User: The target is a bacterial four helix bundle protein.

Target sequence: MYKLYWNQHQHLPKAFRFTTGEQILNELTKCIRYSVQANLYGKSPEGILRALDLLLELSALLETVQSLLMLAWELKFLPHGALVTLTEQLGHVSRQATGWRKWFQGKALEVNLPVSSPSGCA

Starting binder: SKRAEKLAEKAEEELEEFLKEQGYDAEVEAEAEENDDGNIVMTFGSSDDGNLIIALLFLLMLFLPPDFSEESLEEALKEVAKILKNV

Predicted structure:
Amino acid sequence: MYKLYWNQHQHLPKAFRFTTGEQILNELTKCIRYSVQANLYGKSPEGILRALDLLLELSALLETVQSLLMLAWELKFLPHGALVTLTEQLGHVSRQATGWRKWFQGKALEVNLPVSSPSGCA
Amino acid sequence: SKRAEKLAEKAEEELEEFLKEQGYDAEVEAEAEENDDGNIVMTFGSSDDGNLIIALLFLLMLFLPPDFSEESLEEALKEVAKILKNV
Repeated sequence: MYKLYWNQHQHLPKAFRFTTGEQILNELTKCIRYSVQANLYGKSPEGILRALDLLLELSALLETVQSLLMLAWELKFLPHGALVTLTEQLGHVSRQATGWRKWFQGKALEVNLPVSSPSGCA
Repeated sequence: SKRAEKLAEKAEEELEEFLKEQGYDAEVEAEAEENDDGNIVMTFGSSDDGNLIIALLFLLMLFLPPDFSEESLEEALKEVAKILKNV
């Protein structure tokens, strides 16, 4: 994903590249940092809930990247073919992040930790 | 396509060898599809549901290009190795 976007980043107009383009890079860099942190916290039972929070934030970062790519396409700075390719890879990354979060949810239940539920913060 | 399948098999071998070098005996499954632009989109999974294995696969997905090749896999693995050394 990161290198895939970087190839397109080089062809963006300068004004867009230094604003929204840099934001896309920053969001992708946060994905790397959050994945490293989630792995470190996931090494211990005490860190599982924190790892779950980080992976939820990671999924939100990926959605932000998708939205910014759509903006680039709407402004005609990103070709349609490039948007399709980036969106497909981003979908695969998002699916991997969801699987990783589900793995932690299973681990939290095994050690009897409270997990987030749709009914609120019980 | 035949090209996508060959690259998926090669990626499985490279990832399993990389994980073995890191001390993990894990099976890696790779699936590859050629999109409408002729680019190859790769996804990875493992029967080993260890946290580190899942983390490594996620990081690899962040660095793979759309024109996946043996060279791009090696480059992506180098980036993942740099991240792990700094952790």

All structures and binding outcomes here are computed, not measured. How does A55I+P66M fare in the first trial?

Expert: It ranks worse than the start, which remains the template. Binder position 55 lies in helix 2 and 66 in a loop. Neither design docks reliably, so contacts cannot explain the drop.

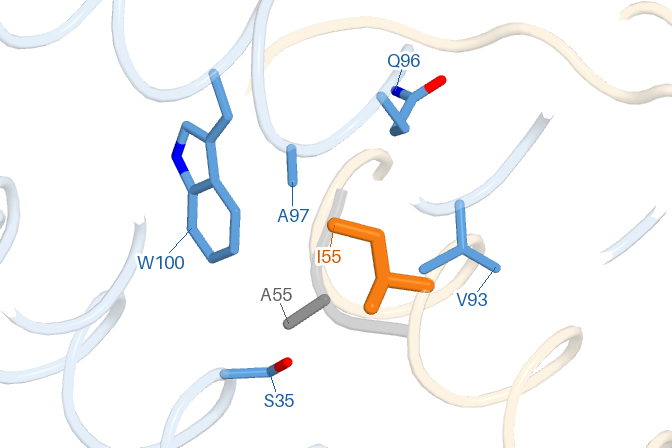
A55I near target Ser35 and Trp100, with the old binder laid onto the new pose, the old side chain gray, the new one orange and target residues blue. Each close-up shows one of several predicted models, with close polar atoms joined by dashes; the text counts only contacts that most of the models share.

User: What about T43G+L62M+V87Q?

Expert: This ranks far higher and becomes the template. A defined complex appears. In helix 2, binder Met62 hydrogen-bonds backbone to backbone with target Met1 and Tyr2, and nestles among Met1, Leu28, Ile32 and Val93, a greasy site that plausibly suits a flexible, nonpolar chain. Binder Gln87, at the chain's end, rests against target Val36 and Leu40 and hydrogen-bonds to Asn39. Gly43, in strand 2, only grazes target His92. No single change can take the credit.

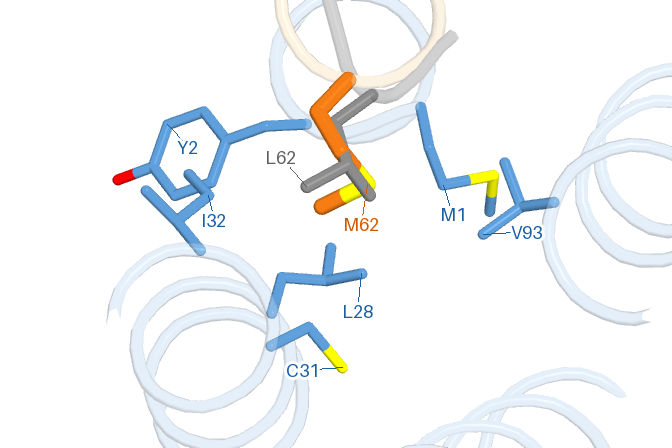
L62M with target Met1, Tyr2, Leu28, Ile32 and Val93.

User: And F58K+F63H+Q87R?

Expert: The calculation strongly disfavors it, and the docking becomes uncertain. In the template's helix 2, Phe58 lies against target Ser35, Leu58, Val93, Gln96 and Trp100, and Phe63 against Ile32. Charged or polar replacements probably suit these largely nonpolar surfaces poorly, and Arg87 may not reproduce the glutamine's contacts.

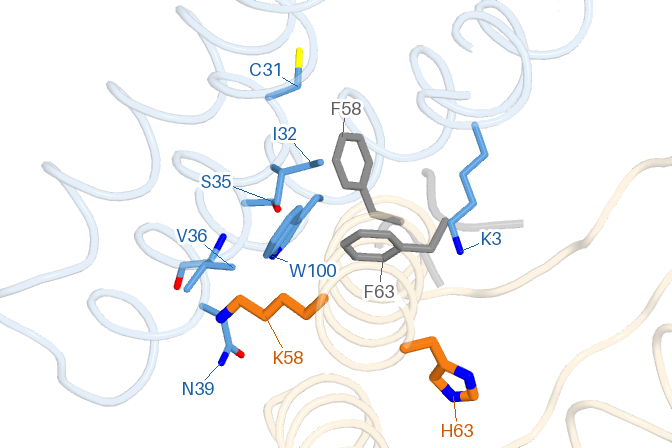
F58K+F63H laid onto the earlier pose, near target Ile32, Ser35 and Trp100.

User: What does V41H+F58Y do?

Expert: It ranks far lower, with no dependable binding mode. Binder Val41, in strand 2, had met target Thr85, Glu88 and Gln89. Histidine may be too bulky there, or the added hydroxyl at binder position 58 may not fit its pocket.

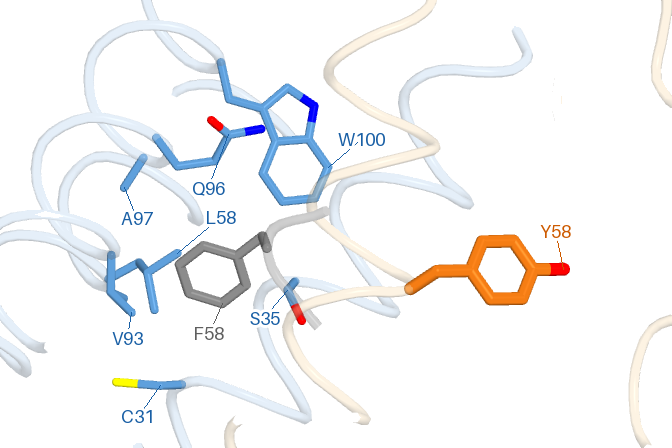
F58Y laid onto the earlier pose, near target Leu58, Val93 and Trp100.

User: How about M42P?

Expert: This change ranks far worse, and the model cannot place the binder confidently. The backbone of Met42, in strand 2, had hydrogen-bonded to target Gln89. Proline lacks an amide hydrogen and restricts the backbone, so it likely disturbs that bond or the strand itself.

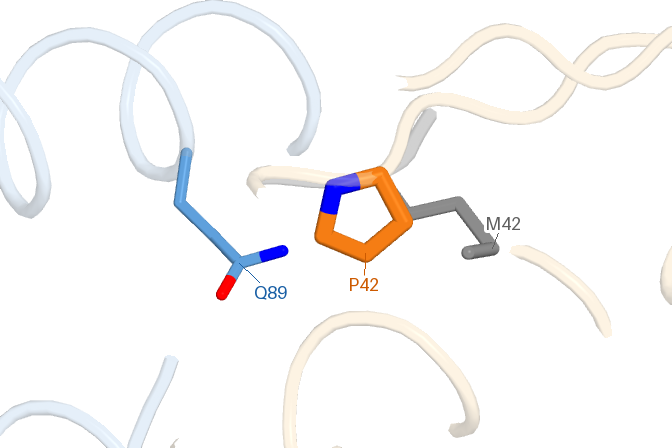
M42P beside target Gln89.

User: What happens with E31Y+D49M?

Expert: The modelled interaction gets much weaker and loses its defined geometry. Binder Glu31, in strand 1, had leaned on target His92, while the loop residue Asp49 brushed Trp103. Both replacements are larger and remove a negative charge, but their effects cannot be separated.

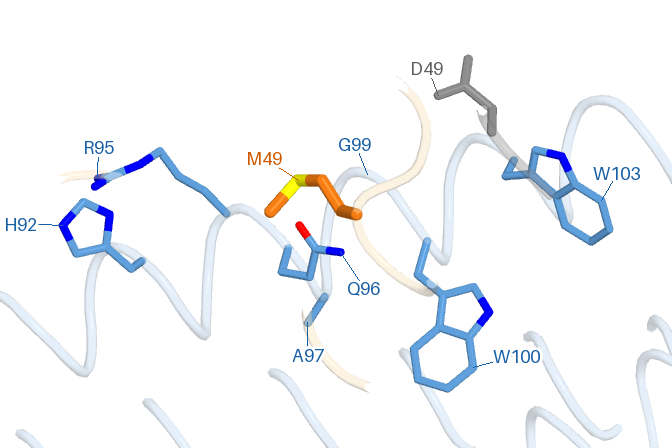
D49M laid onto the earlier pose, near target Trp100 and Trp103.

User: And L57Y+M62I+L64T?

Expert: It ranks far lower, without a trustworthy pose. Binder Leu57, in helix 2, had only skimmed target Gln96, and the loop's Leu64 had skimmed Met1, Lys3 and Leu4. Met62 was more engaged, so the shorter, branched isoleucine is a plausible but unproven cause.

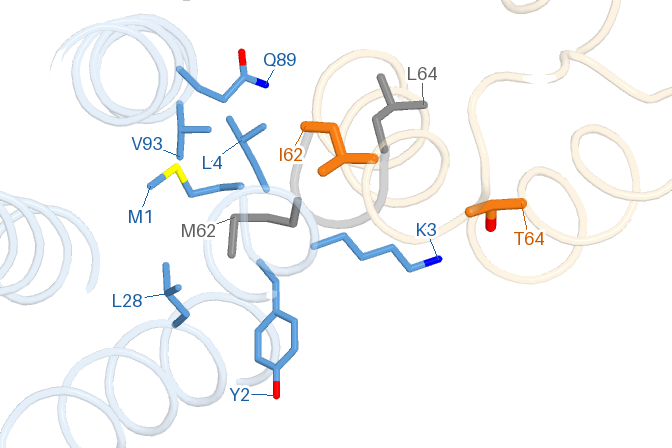
M62I+L64T laid onto the earlier pose, near target Met1, Lys3 and Leu28.

User: What about L59F?

Expert: The calculation disfavors it heavily, and no reliable complex forms. Binder Leu59, in helix 2, had rested on target Ile32. Phenylalanine is also hydrophobic, so shape seems to matter here as well as greasiness.

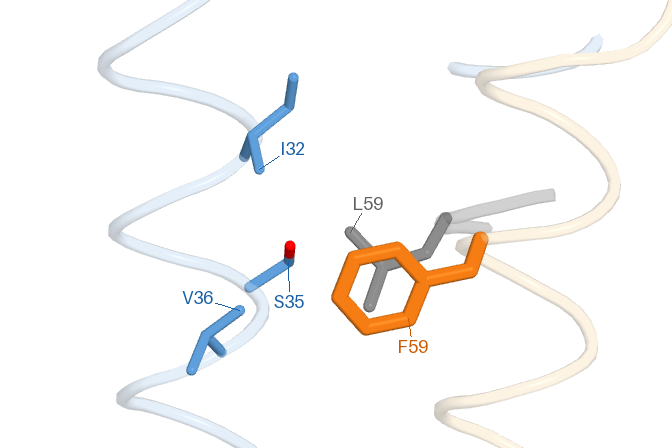
L59F near target Ile32, Ser35 and Val36.

User: How does D49G do?

Expert: The modelled interaction gets much stronger, making this the template. Like the aspartate, binder Gly49 hardly meets target Trp103. The gains lie elsewhere: binder Glu33 hydrogen-bonds to target His92, and binder Asn51 reaches Phe104. Glycine may let the loop settle better, or spare an aromatic patch a nearby charge.

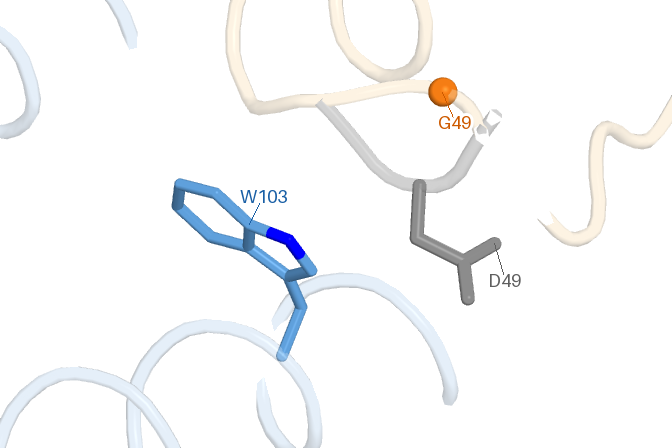
D49G beside target Trp103.

User: And I54F+M62W?

Expert: It ranks worse. In helix 2, Phe54 keeps isoleucine's contacts with target Gln96, Trp100 and Trp103 and adds Gly99, but loses the backbone hydrogen bond to Gln96. Binder Trp62 extends to target Cys31 and Leu62 and hydrogen-bonds to the Leu28 backbone. However, binder Leu59 loses target Val36, Phe63 loses Ile32, and Glu79 loses its salt bridge to Lys3. The large rings may nudge the helix away from these partners.

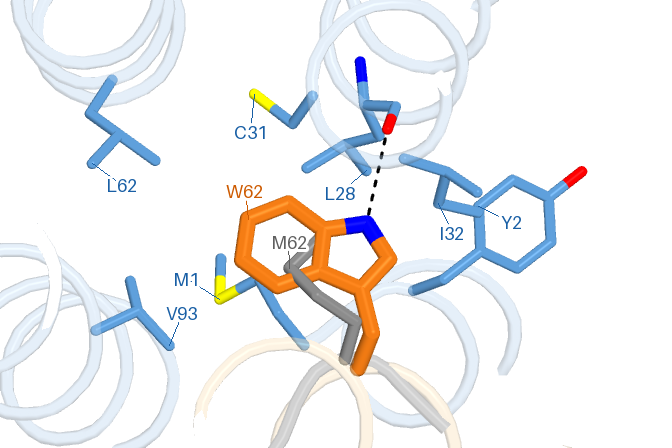
M62W with target Tyr2, Leu28, Cys31 and Leu62.

User: What does A55L+L59I give?

Expert: A far lower rank, with uncertain docking. In helix 2, Ala55 had sat against target Asn39 and Trp100, and Leu59 against Ile32 and Val36. Leucine may crowd the alanine's site, while isoleucine branches closer to the backbone and may fit differently.

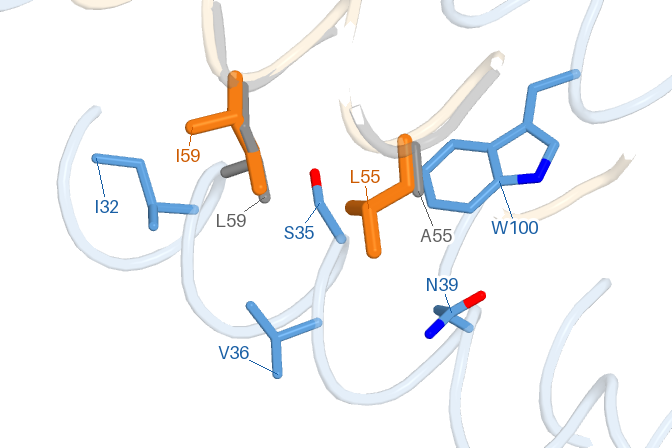
A55L+L59I near target Ile32, Val36, Asn39 and Trp100.

User: How about G43S+G49M?

Expert: It is strongly disfavored, and the binder adopts a different pose. Ser43 only grazes target His92, as glycine did, while Met49 now lies against Trp100 and Trp103. The extra contact does not explain the drop, but one or both glycines may help preserve the template's arrangement.

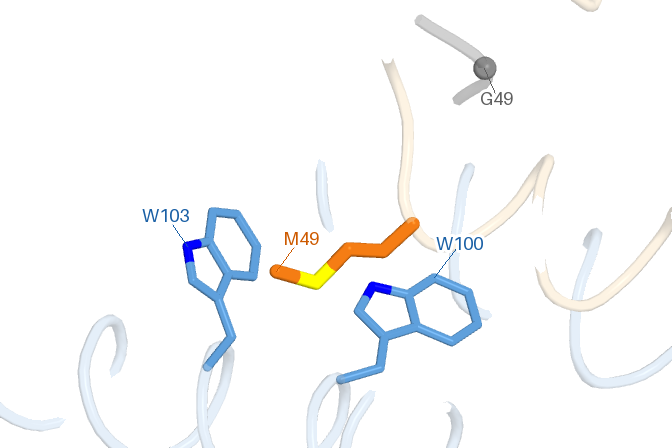
G49M near target Trp100 and Trp103, with the old binder laid onto the new pose.

User: And N35W+N39L?

Expert: This pair ranks far worse. In strand 1, Trp35 trades asparagine's hydrogen bonds to target Thr85 and Glu88 for packing against Val84 and Glu88. Binder Leu39, in strand 2, makes fuller contact with Thr85. Binder Glu33 also loses its bond to target His92, and Asn51 its contact with Gly42. Nonpolar bulk seems a poor substitute for hydrogen bonds here.

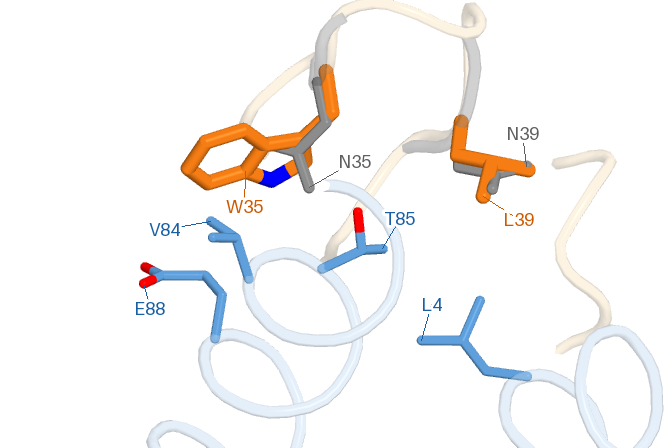
N35W+N39L near target Val84, Thr85 and Glu88.

User: What about E33R+M61V?

Expert: The modelled interaction gets weaker. In strand 1, Arg33 replaces a like-charge approach to target Glu88 with a salt bridge, but gives up the hydrogen bond to His92. In helix 2, the shorter Val61 retains target Met1, Val93 and Gln96, yet loses His92 and a backbone bond to Gln89. Backbone bonding to Gln96 also shifts from binder Ile54 to Phe44 and Leu57. The losses may outweigh the better charge pairing.

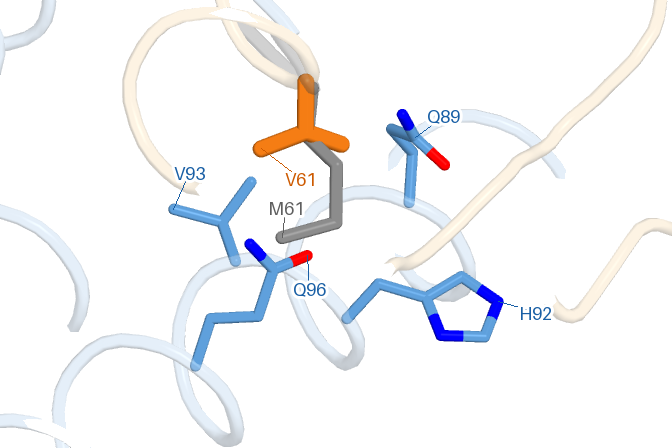
M61V near target Gln89, His92, Val93 and Gln96.

User: How does E33P+N39I fare?

Expert: It ranks far lower, and its placement is unreliable. Proline removes the binder side chain that bonded to target His92 and may distort strand 1. Binder Asn39 had scarcely reached target Thr85, so contacts say little about the isoleucine.

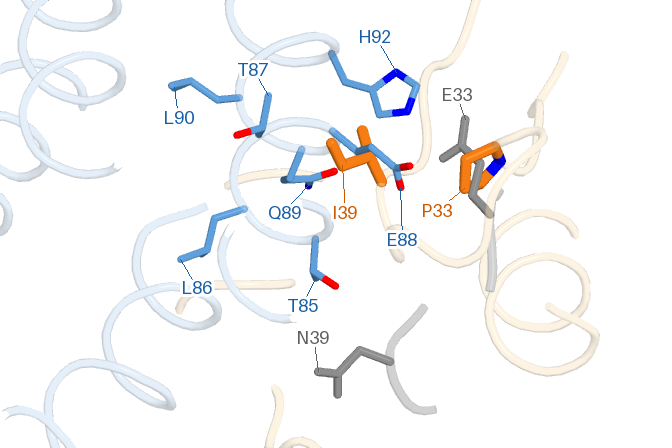
E33P+N39I laid onto the earlier pose, near target Thr85, Glu88 and His92.

User: And L59N+M62Y?

Expert: The calculation strongly disfavors it, and the binder docks differently. Asn59 leaves target Ile32 and Val36 for Leu28, Leu86, Leu90 and a hydrogen bond to Gln89. Tyr62 abandons the target's N-terminus for Gln10, Leu12, Leu78, Ala82 and Leu86. Adding polar groups to this helix face probably undermines its original seating.

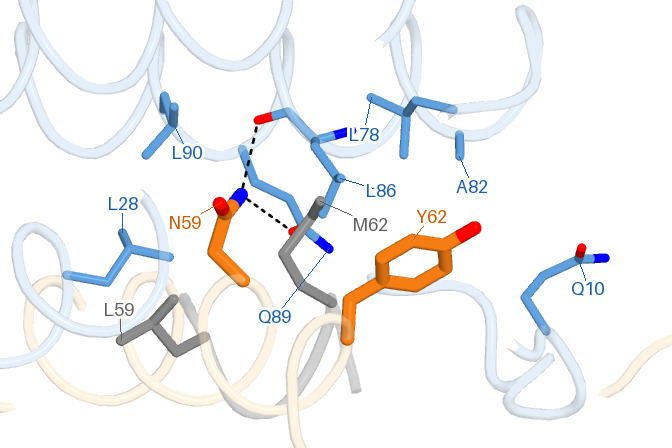
L59N+M62Y near target Gln10, Leu86 and Gln89, with the old binder laid onto the new pose.

User: What happens with E33Y+L59T?

Expert: It ranks far worse, with no convincing complex. Tyrosine replaces the binder glutamate that bonded to target His92, and threonine offers less nonpolar surface to Ile32 and Val36. Either could be responsible.

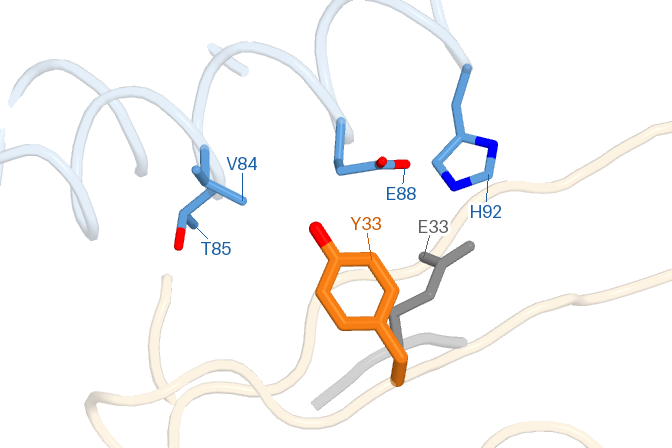
E33Y near target Glu88 and His92.

User: What about N35D+I54M?

Expert: It ranks higher and becomes the template. Binder Asp35 keeps the hydrogen bond to target Thr85 but not Glu88. Met54 keeps the backbone bond to target Gln96 and contact with Trp100, while releasing Trp103. Binder Asn51 gains packing with target Asn39, and Phe58 with Cys31. Flexible methionine may let helix 2 settle, though the contacts do not clearly explain the gain and neither change is isolated.

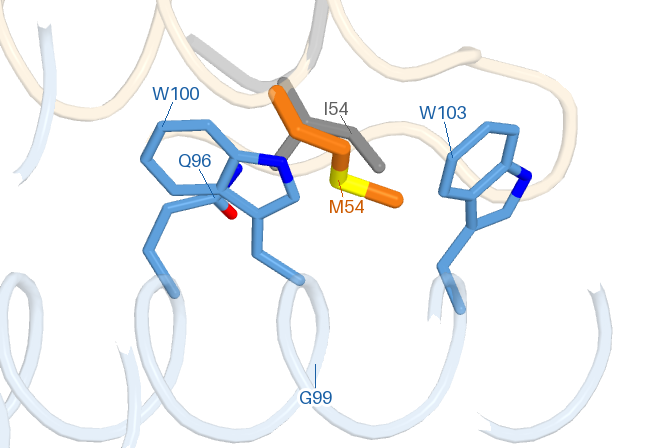
I54M near target Gln96, Trp100 and Trp103.

User: Which design is best overall?

Expert: That last template, carrying N35D+T43G+D49G+I54M+L62M+V87Q. It ranks far above the start, with a confidently predicted interface.

Final binder: SKRAEKLAEKAEEELEEFLKEQGYDAEVEAEAEEDDDGNIVMGFGSSDGGNLIMALLFLLMMFLPPDFSEESLEEALKEVAKILKNQ

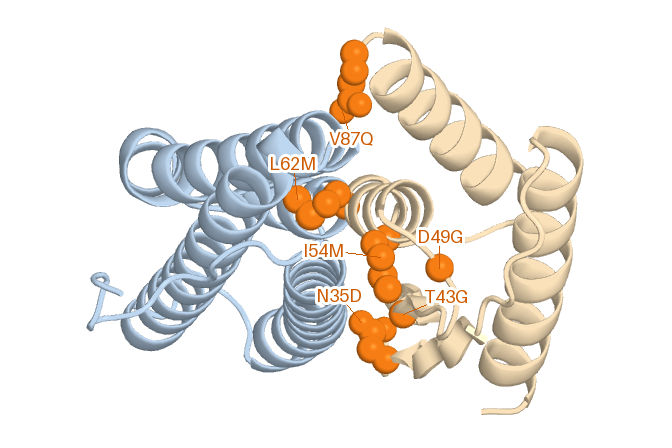
The final complex, with the target pale blue, the binder pale orange and side chains that differ from the start as orange spheres.

User: What does this target want from a binder?

Expert: The predictions favor a closely fitted, nonpolar face on helix 2. Binder Phe58 sits among target Val93, Ala97 and Trp100, with Met54 and a small Ala55 also against Trp100. Leu59 and Phe63 cover target Ile32, while flexible Met61 and Met62 add packing and bond through their backbones to the target's N-terminus.

Around this core, the favored design places polar groups: binder Asn51 and Gln87 at target Asn39, Glu33 at His92, Asp35 at Thr85, and Glu79 at Lys3. It keeps a compact Val41 against the target, and glycine at 43 and especially 49.

The calculation disfavors proline in the strands and every tested replacement of binder Leu59. Variants with polar groups at 58 or rings at 62 also rank lower, although other changes accompany them. Extra contacts from a bigger side chain do not by themselves predict stronger binding.